Researcher: The target is ribosomal-protein-alanine N-acetyltransferase from Dokdonia: MPKNFSDFAPLQTERLYIRAPRIGDREAIFYMRSAPEVNAYIQRVPPTSLQQIDLFIKDRLHDRQVGASIYWVLTLKEHQDQYIGAISLWNFSKDRKTAEVGYDLHPDYQGKGYMSEALTAVMNFGYNLLQIETILAYTHIENLPSKRLLEQHGFMLTDMKDVGLPHNIVYKKEAP

The starting minibinder is: SEEERDEIIEELTEDLTKYANYYKELADSGNGDGEEMGLALRRIVRLMDDLEDYIGYENLMELYEFLMYYN

Computed backbone of the complex, before any changes:
């Protein structure tokens, strides 16, 4: 597996352009990390400044450079500067065969199949380009849309526990 | 190679120490939120599992004791 993820091209789907974060995303990311409707299933203290988001973006770009994780911003192909959500692969095992996927989507874009497109693209990238064997997904047990998304993509519920966040359940999908 | 193994052990030990210290700072300060502390702990568990494969249970538990009581 590469130790530098910065050279990978953006992913494309039928409707999406899935790219690295940019400073121009700062206000959208601030909203997503602040809004109660977005964070209903996440025990997060909202950011208090855009500077915190600037650091978040800087850290995610650094993570790409050192191969620690990949954080993608979702945009529509016709509006590639407009953030609509995010998806990531992170928390890699040392042997690089296991990783976690995480995602969120702006409420105005939910229910339209966008995250399903993004998850397909990112899972294919993880299995085929990164040679990941197992992808784990953690989600709040009451988050029915997330559970349905994962099950539709072939994830299977496990008996694993999220020790620090006991309301979460853990799904797993093995490489085809 | 033995050199590659030693580098991996050093890397994992440094990362585990960093995340353990970060987790303790959040807990001691009262400034960490549940998501932040939970994600840090999830990473710590991954690192401990990885490191056990290289140094074994007894050495891992000695390191754990150091991180929890003396670091």
């Amino acid at each position: 597996m590469p130790k530098n993820f910065s050279d990978f091209a953006p992913l494309q789907t039928e409707r999406l352009y899935i790219r690295a974060p940019r400073i121009g995303d700062r206000e959208a990311i601030f909203y997503m990390r602040s809004a109660p409707e977005v964070n209903a299933y996440i025990q997060r203290v909202p950011p208090t400044s855009l500077q915190q988001i600037d650091l978040f973006i800087k850290d995610r770009l650094h993570d790409r450079q050192v191969g620690a994780s990949i954080y993608w911003v979702l945009t529509l192909k016709e509006h590639q500067d407009q953030y609509i959500g995010a998806i990531s692969l992170w928390n890699f095992s040392k042997d690089r065969k296991t990783a976690e996927v995480g995602y969120d989507l702006h409420p105005d874009y939910q229910g339209k199949g966008y995250m399903s497109e993004a998850l397909t693209a990112v899972m294919n990238f993880g299995y085929n380009l990164l040679q990941i064997e197992t992808i784990l997904a953690y989600t709040h047990i009451e988050n029915l849309p997330s559970k349905r998304l994962l099950e539709q993509h072939g994830f299977m519920l496990t008996d694993m526990k999220d020790v620090g966040l006991p309301h979460n359940i853990v799904y797993k999908k093995e490489a085809p | 190679s033995e050199e590659e193994r030693d580098e991996i052990i050093e890397e994992l030990t440094e990362d585990l120490t960093k995340y353990a210290n970060y987790y303790k700072e959040l807990a001691d300060s009262g400034n960490g939120d549940g998501e932040e502390m939970g994600l840090a702990l999830r990473r710590i568990v991954r690192l401990m599992d990885d490191l056990e494969d290289y140094i074994g249970y007894e050495n891992l538990m000695e390191l754990y004791e150091f991180l929890m009581y003396y670091n």

Modeller: Every structure and binding outcome here is computed rather than measured.

Researcher: The first round makes E11Q and E35M. Binder E11, in helix 1, forms a salt bridge with target K94, while E35, in helix 2, rests against target I42 and shares a backbone hydrogen bond with Q43. What consequence does the pair have for binding?

Modeller: Predicted binding becomes far weaker, so the starting design stays. The variant has no reliable placement on the target. Losing the salt bridge may contribute, but there are no contacts to confirm it.

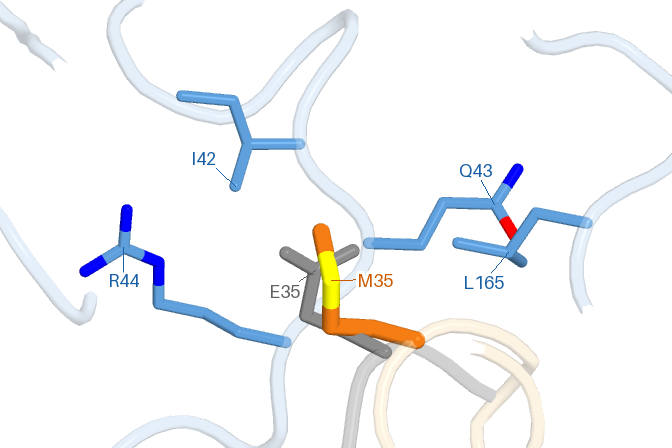
E35M near target I42, Q43 and R44, with the old side chain gray, the new one orange and target residues blue. Only one of the repeated predictions is pictured each time, with dashes for its possible hydrogen bonds; some don't hold up in repeat predictions, and the text doesn't count them.

Researcher: Suppose E35Q and R46T were introduced instead. Binder R46, in helix 2, lies against target N91 and S93. What would happen?

Modeller: Binding would likely improve, and this becomes the working design. Binder Q35 keeps the glutamate's contacts and adds target R44, while T46 hydrogen-bonds to target N91. A short hydroxyl side chain plausibly suits that amide, though either substitution could be responsible.

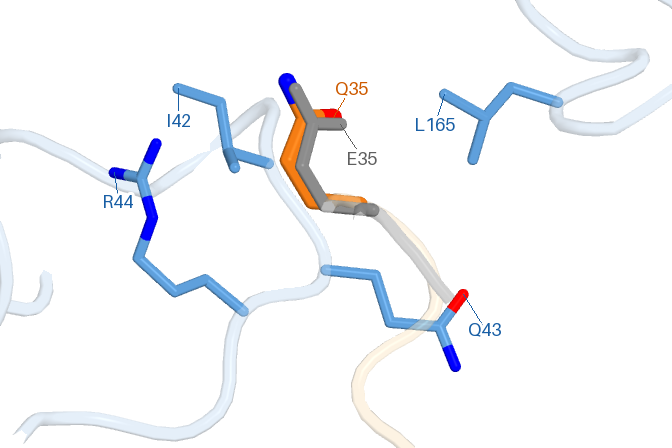
E35Q beside target I42, Q43 and R44.

Researcher: Next come G34R and Q35E. Binder loop residue G34 and its neighbour Q35 both hydrogen-bond to the backbone of target Q43. Is my colleague right that this variant binds more poorly?

Modeller: Yes, it is predicted to bind far more poorly. The binder sits differently, with R34 pairing with target E100 and D162, and E35 meeting target S88 and W90. Glycine may allow a close backbone approach that arginine cannot, and new salt bridges need not mean a better interface.

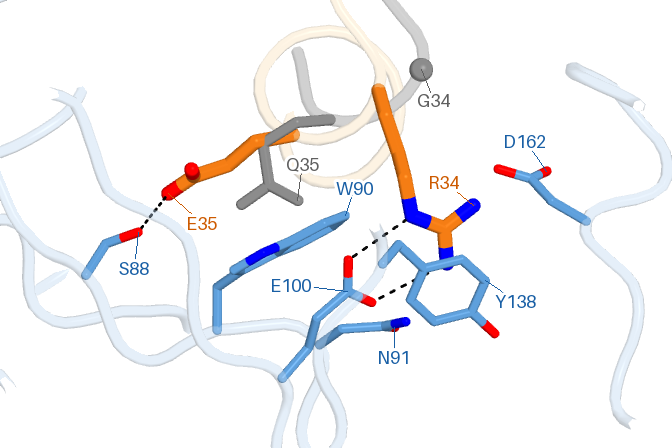
G34R and Q35E with target S88, W90, E100 and D162, the old binder laid onto the new pose.

Researcher: Binder loop residue D33 touches target R44 and V45, hydrogen-bonding to the latter's backbone, and L41 in helix 2 leans on target V163. Say whether D33E with L41K raises binding.

Modeller: It doesn't; it lowers predicted binding sharply. E33 only grazes target Q43 and L165, K41 meets target G164, and binder G34 loses its backbone bond, although E36 gains one to target V45. The longer acid may misfit the loop, and lysine is probably a poorer partner for valine than leucine is.

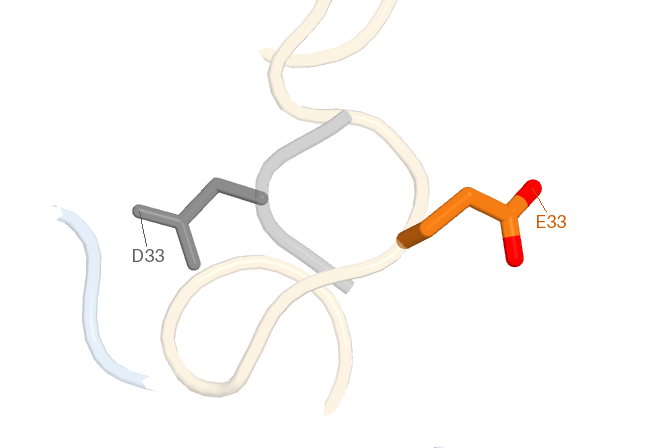
D33E, with the old binder laid onto the new pose.

Researcher: Do D33I and Q35W do anything to binding at all? Both replace residues lying along the target loop from I42 to V45.

Modeller: Yes, they weaken it greatly in the model. W35 keeps the glutamine's contacts, but I33 has no lasting partner. Binder G34 again loses its bond as E36 reaches target V45. That shared pattern suggests D33 helps position the loop in this pose.

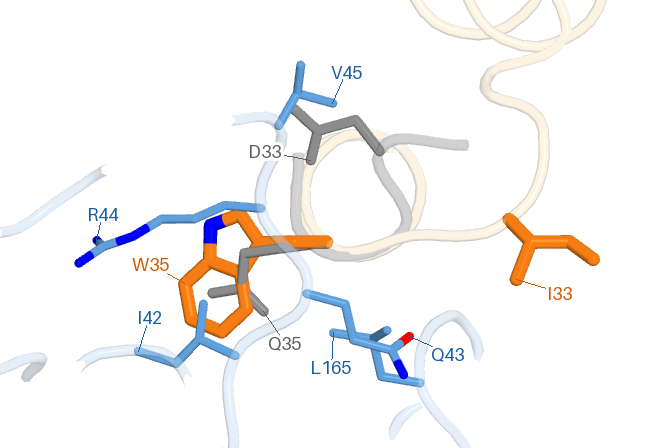
Q35W and D33I beside target I42, Q43, R44 and V45.

Researcher: In binder helix 1, E11 still pairs with target K94, and A20 has no consistent contact. Does E11Y with A20V strengthen the binder's hold?

Modeller: Yes, it strengthens predicted binding, giving a new working design. The pose shifts, and Y11 nestles among target M1, H62, V66 and A68, hydrogen-bonding to D63. Binder K18 pairs with target D59, and E25 and L26 reach target V45 and R44, while I8 and L12 leave target K94. Tyrosine seems suited to this patch, offering a ring for the nonpolar groups and a hydroxyl for the acid. V20 finds no regular partner, but could help indirectly.

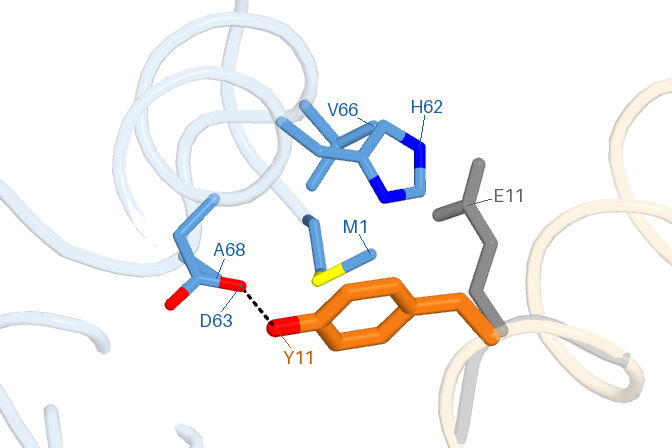
E11Y among target M1, H62, D63, V66 and A68, the old binder laid onto the new pose.

Researcher: Binder E25, in helix 1, now touches target V45, and loop residue N31 touches target Q43. What do E25R and N31L mean for binding?

Modeller: Computed binding becomes much weaker. R25 only brushes target V45, although L31 contacts both Q43 and V45, and binder Y22 gains a hydrogen bond to the V45 backbone. These contacts don't explain so large a drop.

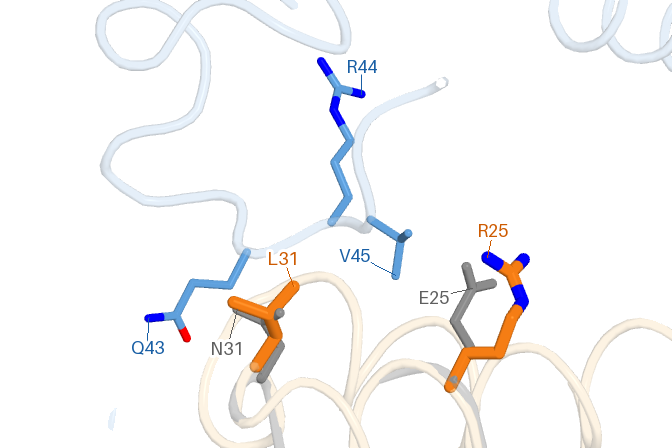
N31L and E25R near target Q43, R44 and V45.

Researcher: Suppose the binder carried G32P and R43K. Its loop residue G32 skims target L165, and R43 in helix 2 lies on target W90 and hydrogen-bonds to N91. What would happen?

Modeller: Binding would probably weaken a great deal. K43 hardly reaches target N91 and F92, P32 grazes target V45, and the pose shifts, costing binder Y11 much of its patch. Lysine lacks arginine's flat, hydrogen-bonding head, and proline restricts the backbone, so either might unseat the binder.

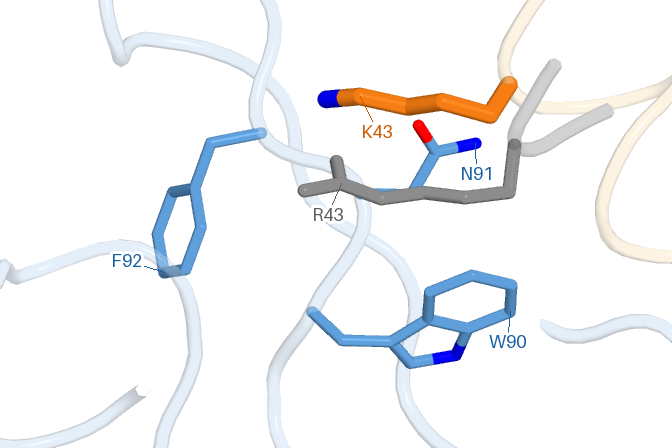
R43K beside target W90, N91 and F92.

Researcher: In binder helix 2, G38 lightly touches target D162, V163, L165 and N168, while R42 rests on target Y138 and forms salt bridges with E100 and D162. Is it true, as my colleague thinks, that G38S with R42E binds less well?

Modeller: Yes, far less well by prediction. The binder adopts another pose, with S38 on target V45 and E42 just reaching target T48 and Q52. The two target acids probably repel glutamate, and serine may crowd the space glycine occupies.

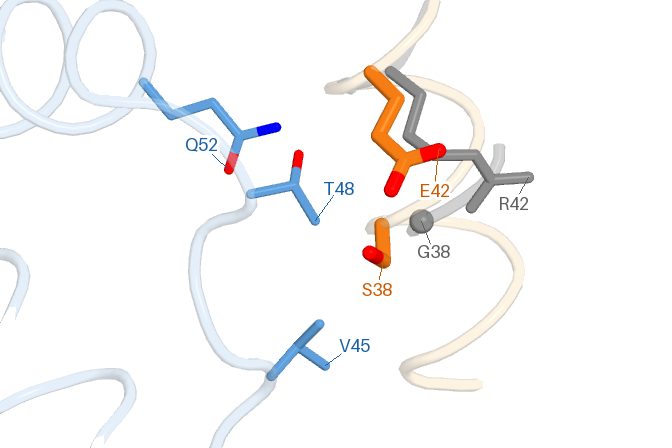
R42E and G38S with target V45, T48 and Q52, the old binder laid onto the new pose.

Researcher: Binder Y11 occupies the patch around target H62, and Q35 now touches target T139 and H140 and bonds to the I42 backbone. Say whether reverting both, with Y11E and Q35E, raises binding.

Modeller: It doesn't; modelled binding falls. The pose shifts back, with binder E11, I8 and L12 on target K94 and E35 on target I42 and Q43. Binder K18, E25 and L26 lose their new contacts. V20 is still present, so it apparently cannot maintain the newer pose alone.

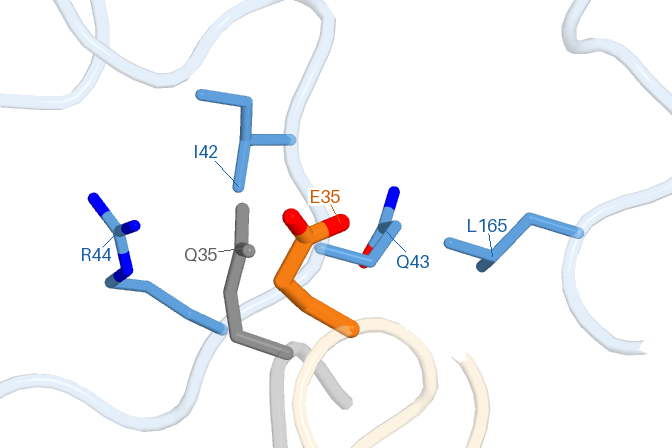
Q35E near target I42, Q43 and R44, the old binder laid onto the new pose.

Researcher: Does Q35W with D49Y affect binding at all? Binder Q35 sits by target I42, T139 and H140, and D49 in helix 2 forms a salt bridge with target K94.

Modeller: Yes, it is expected to weaken binding severely, and no dependable pose emerges. Tryptophan may be too bulky in this arrangement, and tyrosine removes the charge facing K94, but the effects can't be separated.

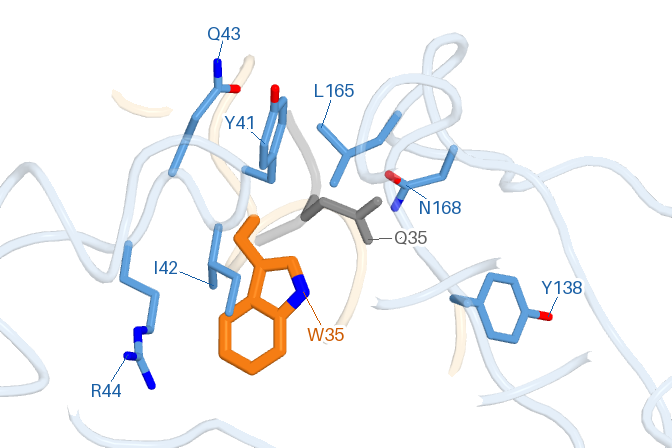
Q35W among target Y41, I42, Q43 and Y138.

Researcher: Do Y11Q and E25V tighten the binder's grip? They replace the ring beside target H62 and V66 and the glutamate on target V45.

Modeller: No, predicted binding gets far weaker, and the binder's placement is uncertain. Glutamine may be unable to cover the surface that tyrosine does, though the shorter, branched valine could also hurt.

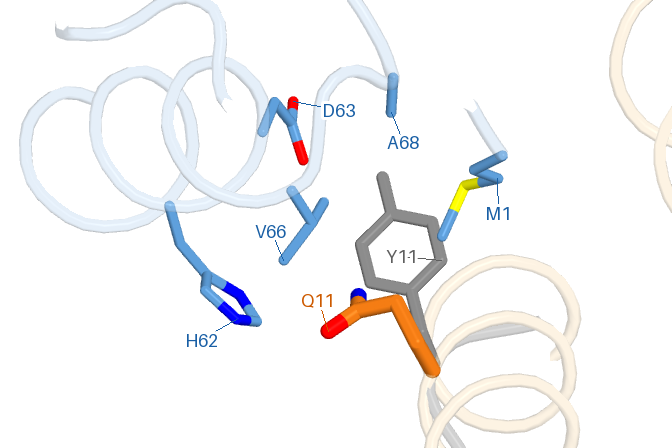
Y11Q with target H62, D63 and V66, the variant laid onto the earlier design's pose.

Researcher: What follows for binding from Y11F and Q35R? Binder Y11 hydrogen-bonds to target D63, and Q35 lies against target T139 and H140.

Modeller: Computed binding becomes much weaker, again without a trustworthy pose. Phenylalanine keeps the ring but lacks the hydroxyl, which may matter. Equally, arginine's length and charge may not fit position 35.

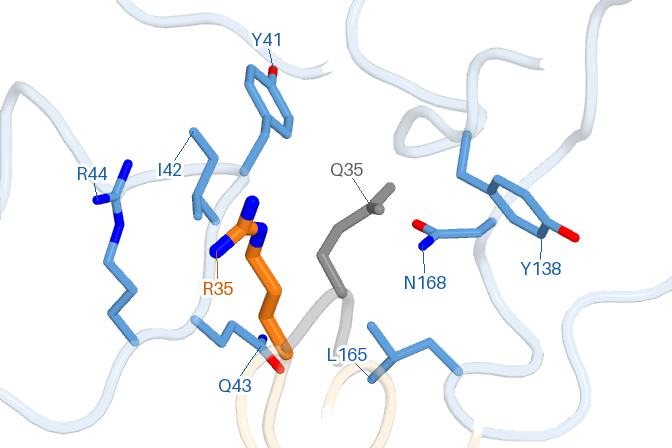
Q35R among target I42, Q43, R44 and Y138.

Researcher: Suppose D28A and G32Q were introduced. Binder D28, in helix 1, has no persistent target contact, and G32 only skims target L165. How would binding respond?

Modeller: It would likely improve, and both substitutions join the working design. A28 still lacks a partner and Q32 still only skims L165, but binder E36 gains a salt bridge with target R44. A subtle adjustment of the loop might allow that; the substituted residues' own contacts don't explain the gain.

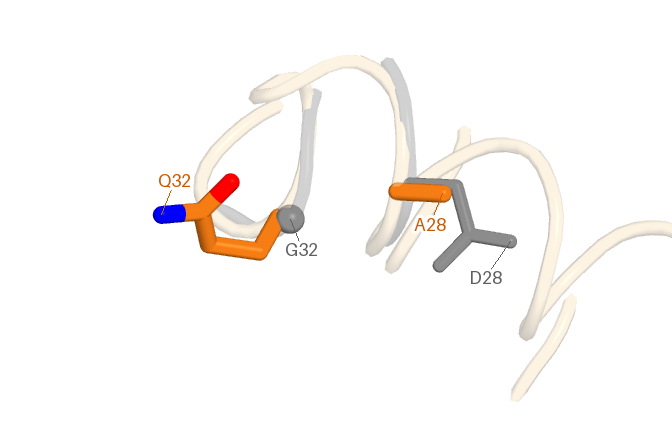
G32Q and D28A in the binder.

Researcher: In binder helix 2, L39 rests on target W90, and R42 still engages target E100, Y138 and D162. My colleague thinks L39I with R42I binds more poorly than the working design. Is that so?

Modeller: Yes, predicted binding is far poorer. The binder lies differently, with I39 making no lasting contact and I42 scarcely reaching target T48 and Q52. Both rounds that replace binder R42 lose the pose, which suggests its positive charge anchors the helix, although neither changes it alone.

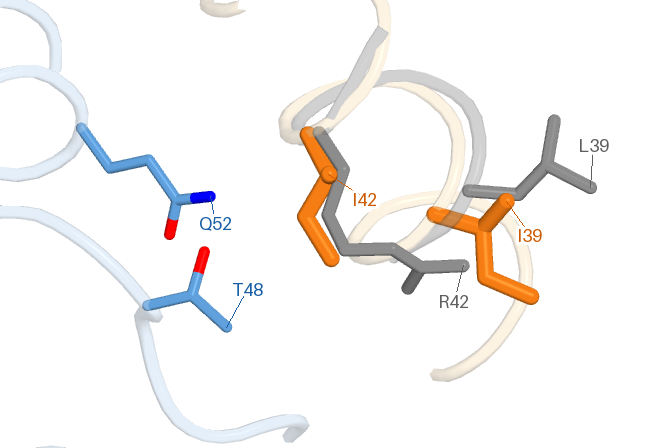
R42I and L39I with target T48 and Q52, the old binder laid onto the new pose.

Researcher: Which design comes out best overall?

Modeller: The one carrying E11Y, A20V, D28A, G32Q, E35Q and R46T. It is predicted to bind far better than the start, with a confidently modelled interface: SEEERDEIIEYLTEDLTKYVNYYKELAASGNQDGQEMGLALRRIVTLMDDLEDYIGYENLMELYEFLMYYN

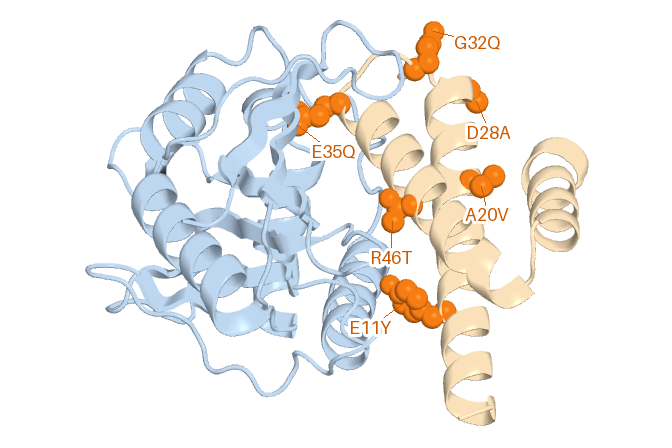
The final complex, with the target pale blue, the binder pale orange and side chains that differ from the start as orange spheres.

Researcher: What does this target want from a binder?

Modeller: Substitutions come in pairs throughout, so single-position preferences are inferences. On helix 1, the predictions favor tyrosine at 11, covering target M1, H62, V66 and A68 and bonding to D63, supported by binder K18 opposite target D59. On helix 2, they favor arginine at 42 for target E100 and D162, and at 43 for target W90 and N91. Leucines at 39 and 41 meet target W90 and V163, a small polar threonine at 46 suits target N91, and acids at 49 and 53 face target K94.

Between these regions, the predictions favor glycine at 34, glutamine at 35 and glutamate at 36, which hold the target's I42 to R44 loop through backbone hydrogen bonds and a salt bridge. They argue against large side chains at 34 or 35, proline at 32, lysine at 41, and replacing binder Y11, R42 or R43, even with a close chemical relative.